A methionine on an exposed loop, with an arginine and a leucine nearby, marked the binding site on the target, a pentapeptide repeat-containing protein from a Terriglobia bacterium. All structures and effects on binding described here were inferred by computation, and none was observed experimentally.

Target sequence: MADNEHFELLMRDVDAWNRWREEHPKEKPDLAYAVMRGANLTLANLSWAQLREADLVLANLRGADLRHADLSGANLIGARLMGVDLAHANICGADLSTAEDLTEEQLRETRGDAFTKLPDELHAPENWASKNPKRRSMPKND

Starting 74-residue minibinder: SLIEEIKALVAEGMRPGVSAERKREIKDRMRRAVREAEKRKRPAGPIEHNMRFLIRNVDDPADLLELLAKLLAQ

Modelled complex:
Amino acid sequence: MADNEHFELLMRDVDAWNRWREEHPKEKPDLAYAVMRGANLTLANLSWAQLREADLVLANLRGADLRHADLSGANLIGARLMGVDLAHANICGADLSTAEDLTEEQLRETRGDAFTKLPDELHAPENWASKNPKRRSMPKND
Amino acid sequence: SLIEEIKALVAEGMRPGVSAERKREIKDRMRRAVREAEKRKRPAGPIEHNMRFLIRNVDDPADLLELLAKLLAQ
Repeated sequence: MADNEHFELLMRDVDAWNRWREEHPKEKPDLAYAVMRGANLTLANLSWAQLREADLVLANLRGADLRHADLSGANLIGARLMGVDLAHANICGADLSTAEDLTEEQLRETRGDAFTKLPDELHAPENWASKNPKRRSMPKND
Repeated sequence: SLIEEIKALVAEGMRPGVSAERKREIKDRMRRAVREAEKRKRPAGPIEHNMRFLIRNVDDPADLLELLAKLLAQ
């Protein structure tokens, strides 16, 4: 269940949302199960956000920051993902099957599984959940 | 600063009438500036991190310039 105040702020004004995120840099937004079909989320700071089971069908996520987001089970059918940073995001069970502009590089540091649906032209990274990963030490991006 | 350098390049690329070839040249300059900054291992805040990520990963120069203009305008 999404936090209603988080949801309303994000849907109303991404710039105000991003300013709020700057003021609360470690707070994890709660947008679980949120219905955001077709929303304009361009450049939204959704890092660390709880987005489990969120409905992002046809959302415009161009340039959004989704690092460390929990997108497990989210519906991203038709979402625009050009320039989205998915490092350390959980996309297990998520449906990206017709997502636009998604690349294999964007998937490299994600956590996905056999239920994650990808556009036909993309291949799942070898490090996804069919193996038991030994460590989760991710490189700094400096 | 890298952010100010990229802002200037965005302003140059977003001027009316700038050709696709010129935008590609501007993108190449941005990529070089990011590589130089990364060699110096300077810490980057969230906005600069996203800026560097976009410069490395958005292929179309016009799309890149549009996103950077919005990102860096505050």

The binder met the target mainly through helices 3 and 4 and the loop between them. Each variant was built on, and compared with, the template, meaning the best design up to that point. In every replacement below, the altered residue is the binder's.

Ile47→Arg, Phe53→Asn and Arg56→Gln in helix 3, with Leu67→Met in helix 4, gave a poorer predicted binder. Asn53 hydrogen-bonded to the backbone of target Gly83 but lacked the phenyl ring's contact with Val84. Met67 no longer reached target Leu43, and neither did binder Leu71, while positions 47 and 56 made no lasting contact. Reduced nonpolar packing was a plausible cause.

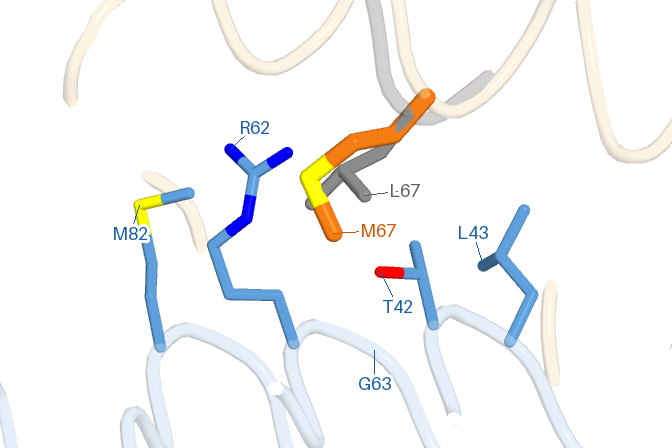
Leu67→Met near target Leu43, Arg62 and Met82, with the old side chain in gray, the new one in orange and target residues in blue. The close-ups each come from a single predicted structure, whose polar contacts are dashed; some don't hold up in repeat predictions, and the text doesn't count them.

With Ala44→Met, Arg56→Asn, Val58→Trp and Glu66→Gln, the binder was predicted to bind far more weakly. In the template, loop residue Val58 rested against target Met82 and Glu66 in helix 4 formed a salt bridge with target Arg62, whereas Ala44 and Arg56 had no stable partners. No reliable complex was obtained, so the effects of a bulkier loop residue and a lost charge could not be separated.

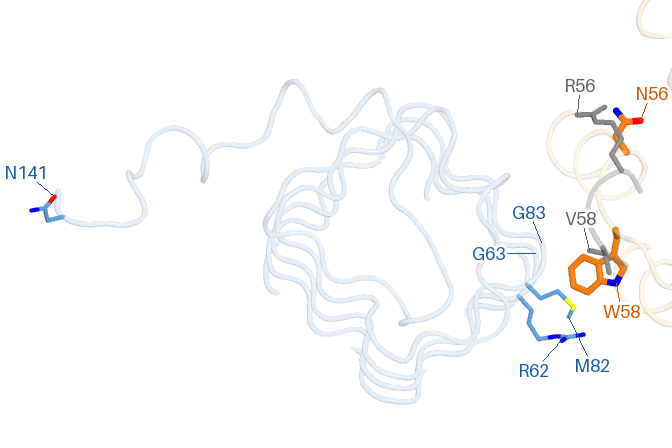
Val58→Trp and Arg56→Asn, shown with target Arg62, Met82 and Gly83.

Asn50→Leu in helix 3 and Glu66→Asp also produced a much poorer predicted binder. Leucine could not reproduce the hydrogen bond from Asn50 to the backbone of target Gly63, and aspartate offered target Arg62 the same charge on a shorter side chain. Either might have mattered, but the variant could not be placed with confidence.

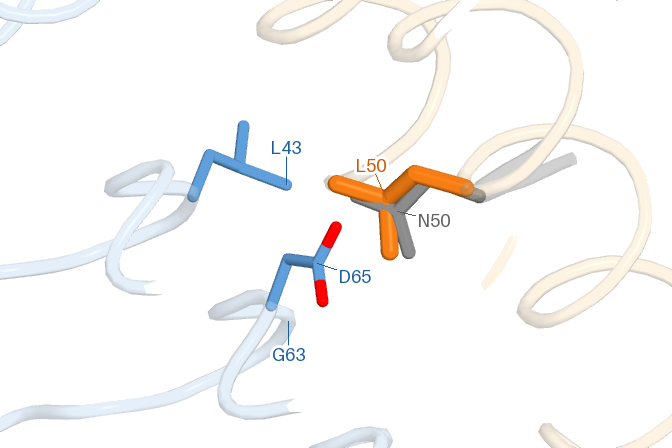
Asn50→Leu beside target Leu43, Gly63 and Asp65.

The single replacement Val58→Ser was predicted to bind much more weakly. Its binding mode was uncertain, but a small polar serine would be an ill-suited substitute for valine against the hydrophobic side chain of target Met82. The result suggested that this loop position supplied important packing, although an effect on the loop's shape was also possible.

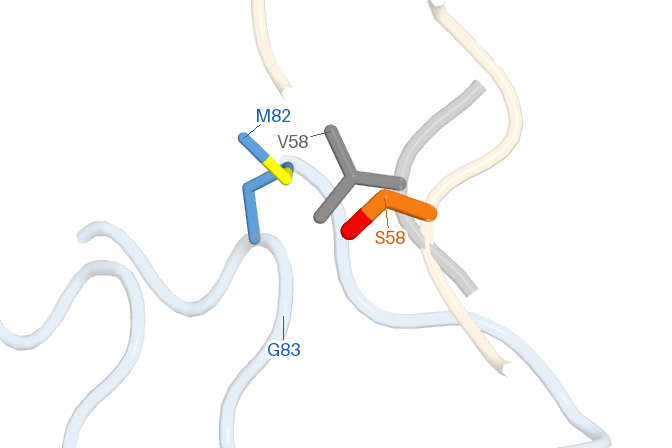
Val58→Ser next to target Met82 and Gly83.

A variant carrying His49→Arg and Phe53→Ser, both in helix 3, was a poorer predicted binder. His49 had hydrogen-bonded to target Arg67 and Asp85, whereas Arg49 brought a positive charge close to that of Arg67. Ser53 hydrogen-bonded to target Asp85 but left Gly83 and Val84 uncovered. Binder Leu54 gained contact with target Gly63, and the salt bridge from binder Asp63 to target Arg62 disappeared. Repulsion and lost packing may both have contributed.

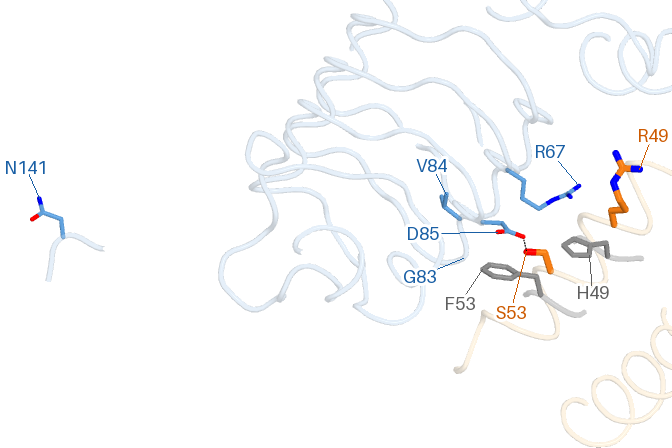
His49→Arg and Phe53→Ser with target Arg67, Gly83, Val84 and Asp85.

Predicted binding was far weaker after Arg56→Gln and Asp63→Asn, and no dependable structure emerged. Asp63, in helix 4, had paired with target Arg62 and lain against Met82, and asparagine preserved its size while removing its charge. Because Arg56 had no regular target contact, the neutralized aspartate was the likelier cause, though it was not tested alone.

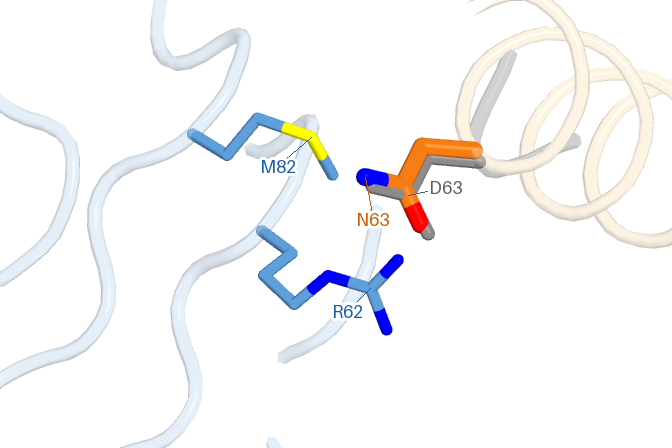
Asp63→Asn near target Arg62 and Met82.

Phe53→Ala on its own yielded a poorer predicted binder. The ring had covered target Gly83, Val84 and Asp85, a stretch too broad for a methyl group to span. Although the variant's placement was unresolved, this isolated change supported a role for a large nonpolar side chain at position 53.

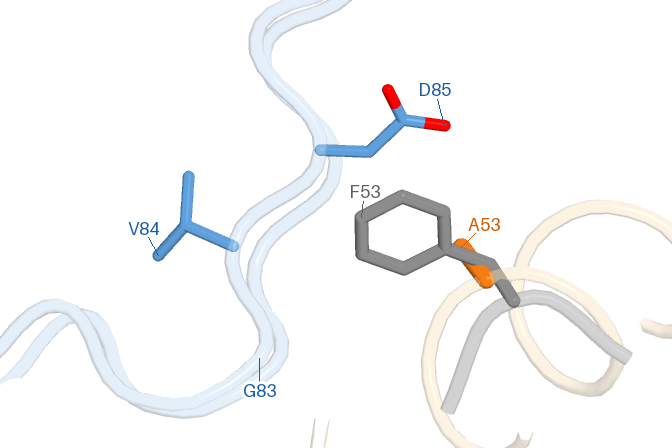
Phe53→Ala over target Gly83, Val84 and Asp85.

Combining Leu54→Ile in helix 3 with Glu66→Ser gave a variant predicted to bind more weakly. Ile54 lay against target Gly63 instead of Gly83, and Ser66 gave up the salt bridge to target Arg62 without finding another partner. The loss could have reflected the shifted packing, the uncompensated contact at position 66, or both.

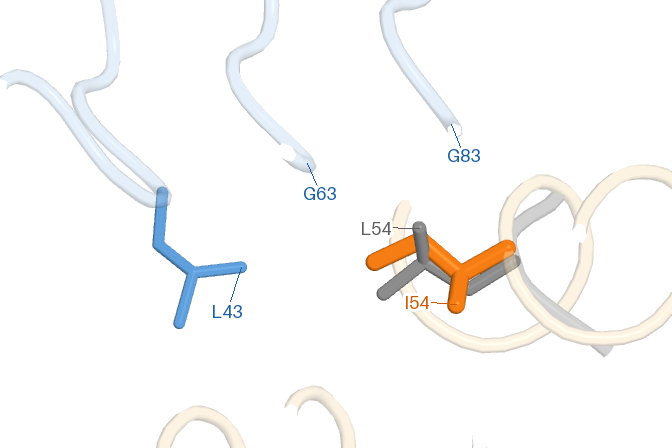
Leu54→Ile with target Leu43, Gly63 and Gly83.

Asn50→Glu, Val58→Ile, Glu66→Ala and Leu67→Met together made a far poorer predicted binder. The replacements altered the residue bonded to target Gly63, removed a charged partner of Arg62 and reshaped side chains that touched Met82. Glu50 may also have brought negative charge near target Asp65. Without a trustworthy model of the complex, none could be singled out.

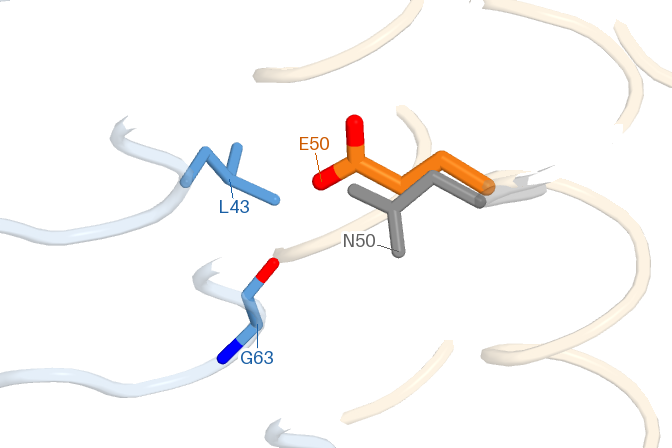
Asn50→Glu near target Leu43 and Gly63, with the variant superimposed on the earlier design's pose.

Pro46→Trp, at the start of helix 3, was predicted to bind more tightly. Proline had made no persistent contact, whereas tryptophan lay against target Asn18, Asn45 and Asp65 and hydrogen-bonded to Asp65. An indole offers both a broad face and an NH donor, which probably suited this polar, previously unused patch. This variant became the template.

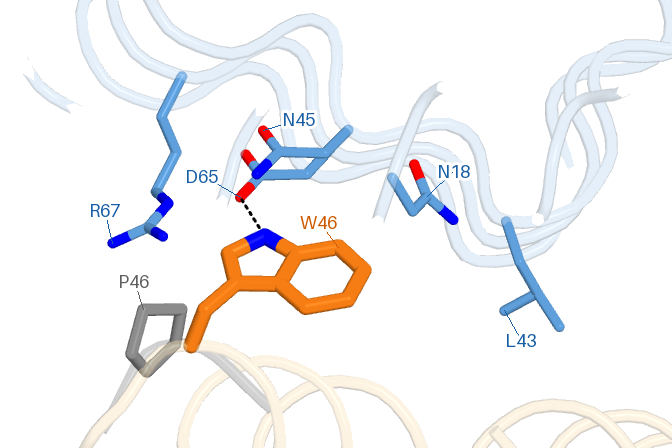
Pro46→Trp among target Asn18, Asn45 and Asp65.

Lys7→Arg, Asp28→Asn, Lys41→Glu and Asn50→Arg gave a better predicted binder. The first three, in helix 1, helix 2 and the following loop, had no sustained target contact before or after. Asn50 only grazed target Leu43 and Gly63 in this template, but Arg50 hydrogen-bonded to the backbones of Gly63 and Gly83 and formed a salt bridge with Asp65. It also approached the like-charged target Arg67, and binder Phe53 lost contact with Gly83. Arg50 was the most plausible source of the gain, though it was not isolated, and all four replacements were carried forward.

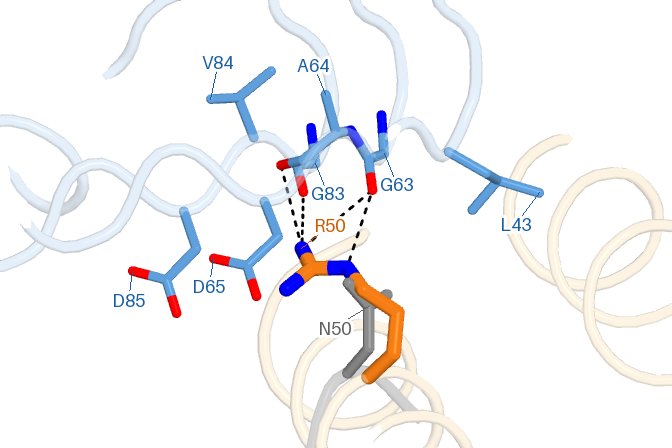
Asn50→Arg with target Gly63, Asp65, Gly83 and Asp85.

The adjacent helix 4 replacements Glu66→Pro and Leu67→Arg led to far weaker predicted binding. Proline removed a salt bridge to target Arg62 and, lacking a backbone NH, may have distorted the helix. Arginine put a positive charge where leucine had nestled among target Leu43, Arg62 and Met82. Both explanations remained tentative because the complex was poorly defined.

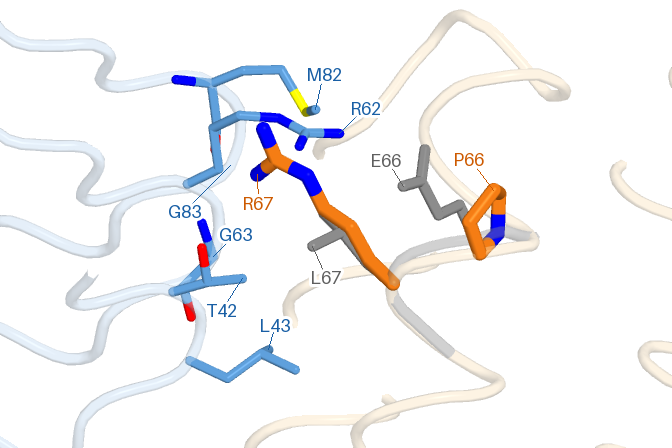
Glu66→Pro and Leu67→Arg near target Leu43, Arg62 and Met82, with the variant overlaid on the earlier design's pose.

Phe53→Ile, Leu54→Ala, Asn57→Asp and Asp63→Ser resulted in a much poorer predicted binder with no settled orientation. The first two reduced the side chains lying on target Gly83, Val84 and Asp85. Asp57 added an acid where helix 3 had brushed target Glu105, and Ser63 removed a charged partner of target Arg62. Their individual costs were unknown.

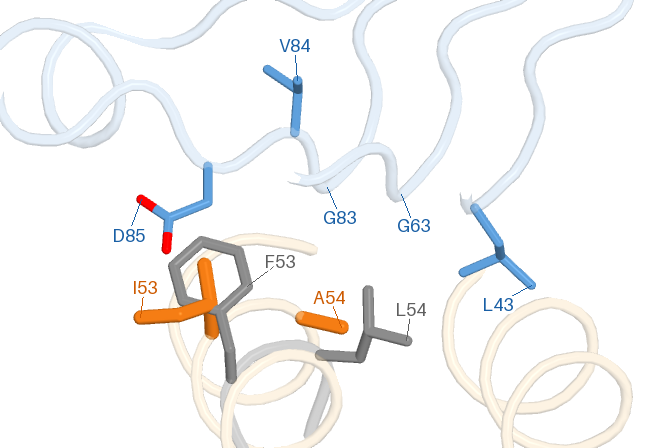
Phe53→Ile and Leu54→Ala beside target Gly83, Val84 and Asp85.

A variant with Arg50→Lys, Phe53→Val, Glu66→Asp and Leu67→Phe was predicted to bind far more weakly. Lysine kept the charge but lacked the guanidinium that had bridged target Gly63, Gly83 and Asp65. Valine offered less surface to target Val84, aspartate had less reach toward Arg62, and phenylalanine added bulk beside Met82. No credible complex was available to distinguish these effects.

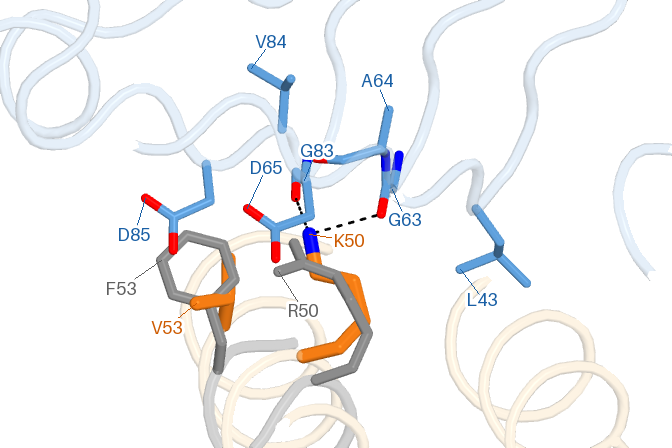
Arg50→Lys and Phe53→Val with target Gly63, Asp65, Gly83 and Val84.

Leu67→Ile left predicted binding essentially unchanged. Isoleucine still touched target Leu43 and Arg62, though not Met82. Binder Arg50 lost its salt bridge to target Asp65 but also its unfavorable proximity to target Arg67, changes that may have offset each other. Position 67 thus appeared to tolerate a similar aliphatic residue, and the template kept leucine.

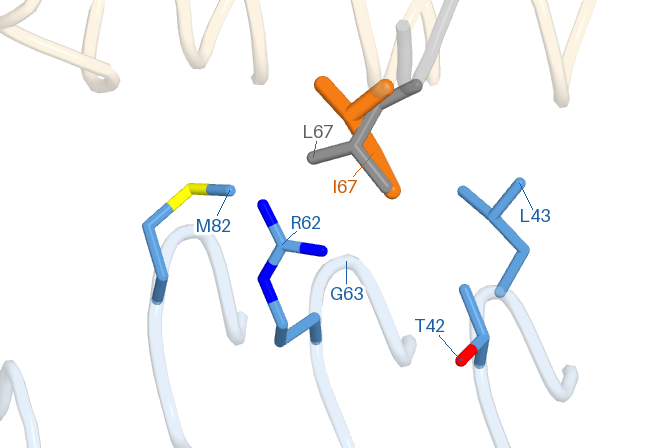
Leu67→Ile among target Leu43, Arg62 and Met82.

With His49→Asp and Glu66→Trp, the design was predicted to bind more tightly. Asp49 turned a hydrogen bond with target Arg67 into a salt bridge. Trp66 packed against target Thr42 and Arg62, suggesting that an aromatic face could substitute for the glutamate's charge pairing. Binder Arg50 exchanged its backbone hydrogen bonds for a salt bridge with target Asp85, while Leu67 gained contact with target Gly63 and Leu54 drew back from Gly83. Both replacements entered the template, their separate contributions unresolved.

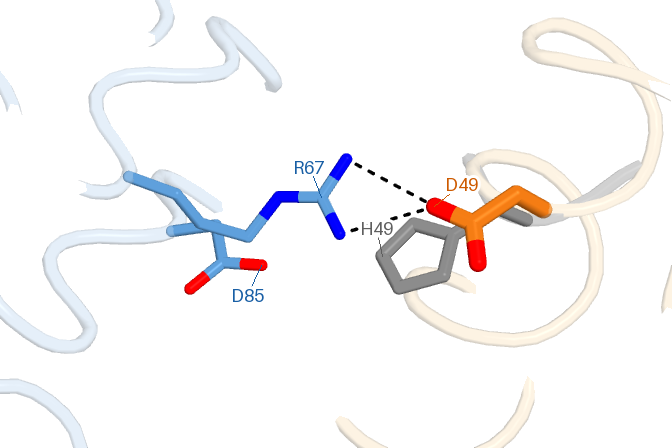
His49→Asp beside target Arg67 and Asp85.

Leu54→Asp and Leu71→Phe produced a far poorer predicted binder whose position on the target was uncertain. Leu54 had only skimmed target Leu43, Gly63 and Gly83, but a carboxylate could have been costly to bury there. At position 71 in helix 4, a rigid ring may have fitted less well than leucine against target Leu43.

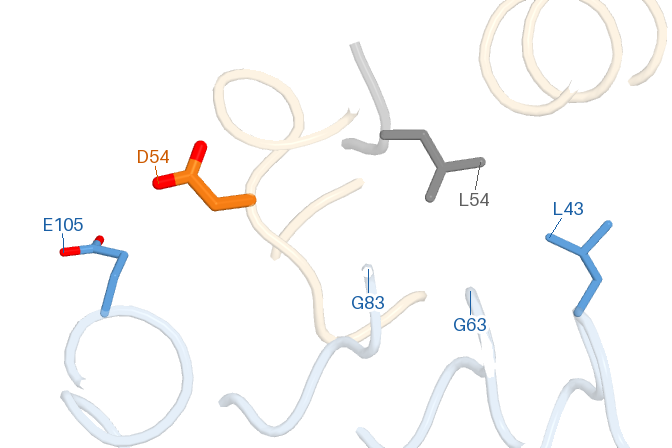
Leu54→Asp near target Leu43, Gly63 and Gly83, with the variant placed in the earlier design's pose.

Leu67→Pro alone was predicted to bind much more weakly. Leucine had packed against target Leu43, Arg62, Gly63 and Met82, whereas proline made only glancing contact with Leu43 and Met82. Binder Trp66 also lost its packing on Arg62. New contacts from binder Arg50 to target Asp85 and from Lys70 to Leu43 did not compensate, consistent with a loss of central packing and a disturbed helix 4.

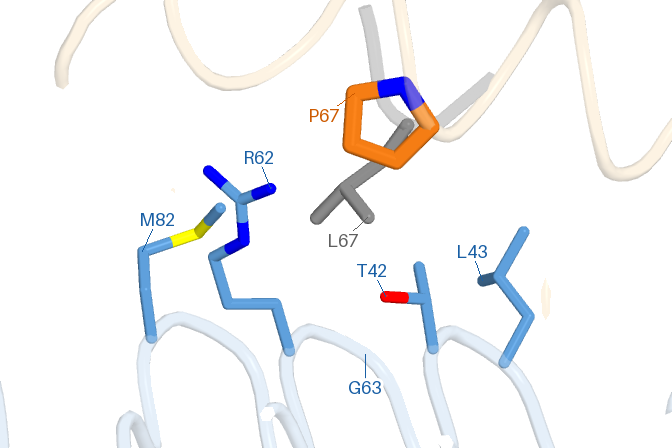
Leu67→Pro with target Leu43, Arg62, Gly63 and Met82.

The best design overall carried Lys7→Arg, Asp28→Asn, Lys41→Glu, Pro46→Trp, His49→Asp, Asn50→Arg and Glu66→Trp. It was a far better predicted binder than the starting design, and its interface was modelled with confidence.

Final sequence: SLIEEIRALVAEGMRPGVSAERKREIKNRMRRAVREAEKRERPAGWIEDRMRFLIRNVDDPADLLWLLAKLLAQ

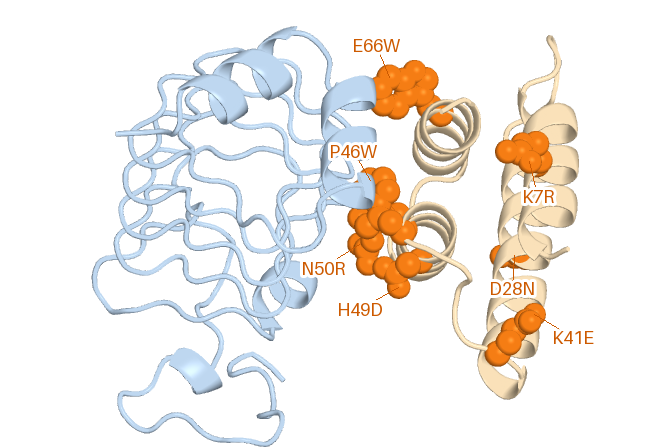
The final complex, with the target in pale blue, the binder in pale orange and side chains that differ from the start as orange spheres.

The predictions favored a nonpolar center, with binder Val58 on target Met82, leucine or isoleucine at position 67 against Leu43 and Arg62, and Phe53 over Val84 and Asp85. Binder Asp63, Lys70 and Leu71 completed the contacts with target Met82, Thr42 and Leu43, respectively. At the edges, the predictions favored tryptophan at position 46, against target Asn18, Asn45 and Asp65. With less certainty, because they arrived in combinations, they also favored tryptophan at 66 against target Thr42 and Arg62, aspartate at 49 opposite Arg67, and arginine at 50 between Asp65 and Asp85. The clearest features to avoid were serine at 58, alanine at 53 and proline at 67. Combined variants further argued against a positive charge at 49, an acid at 50 or 54, and loss of the aspartate at 63.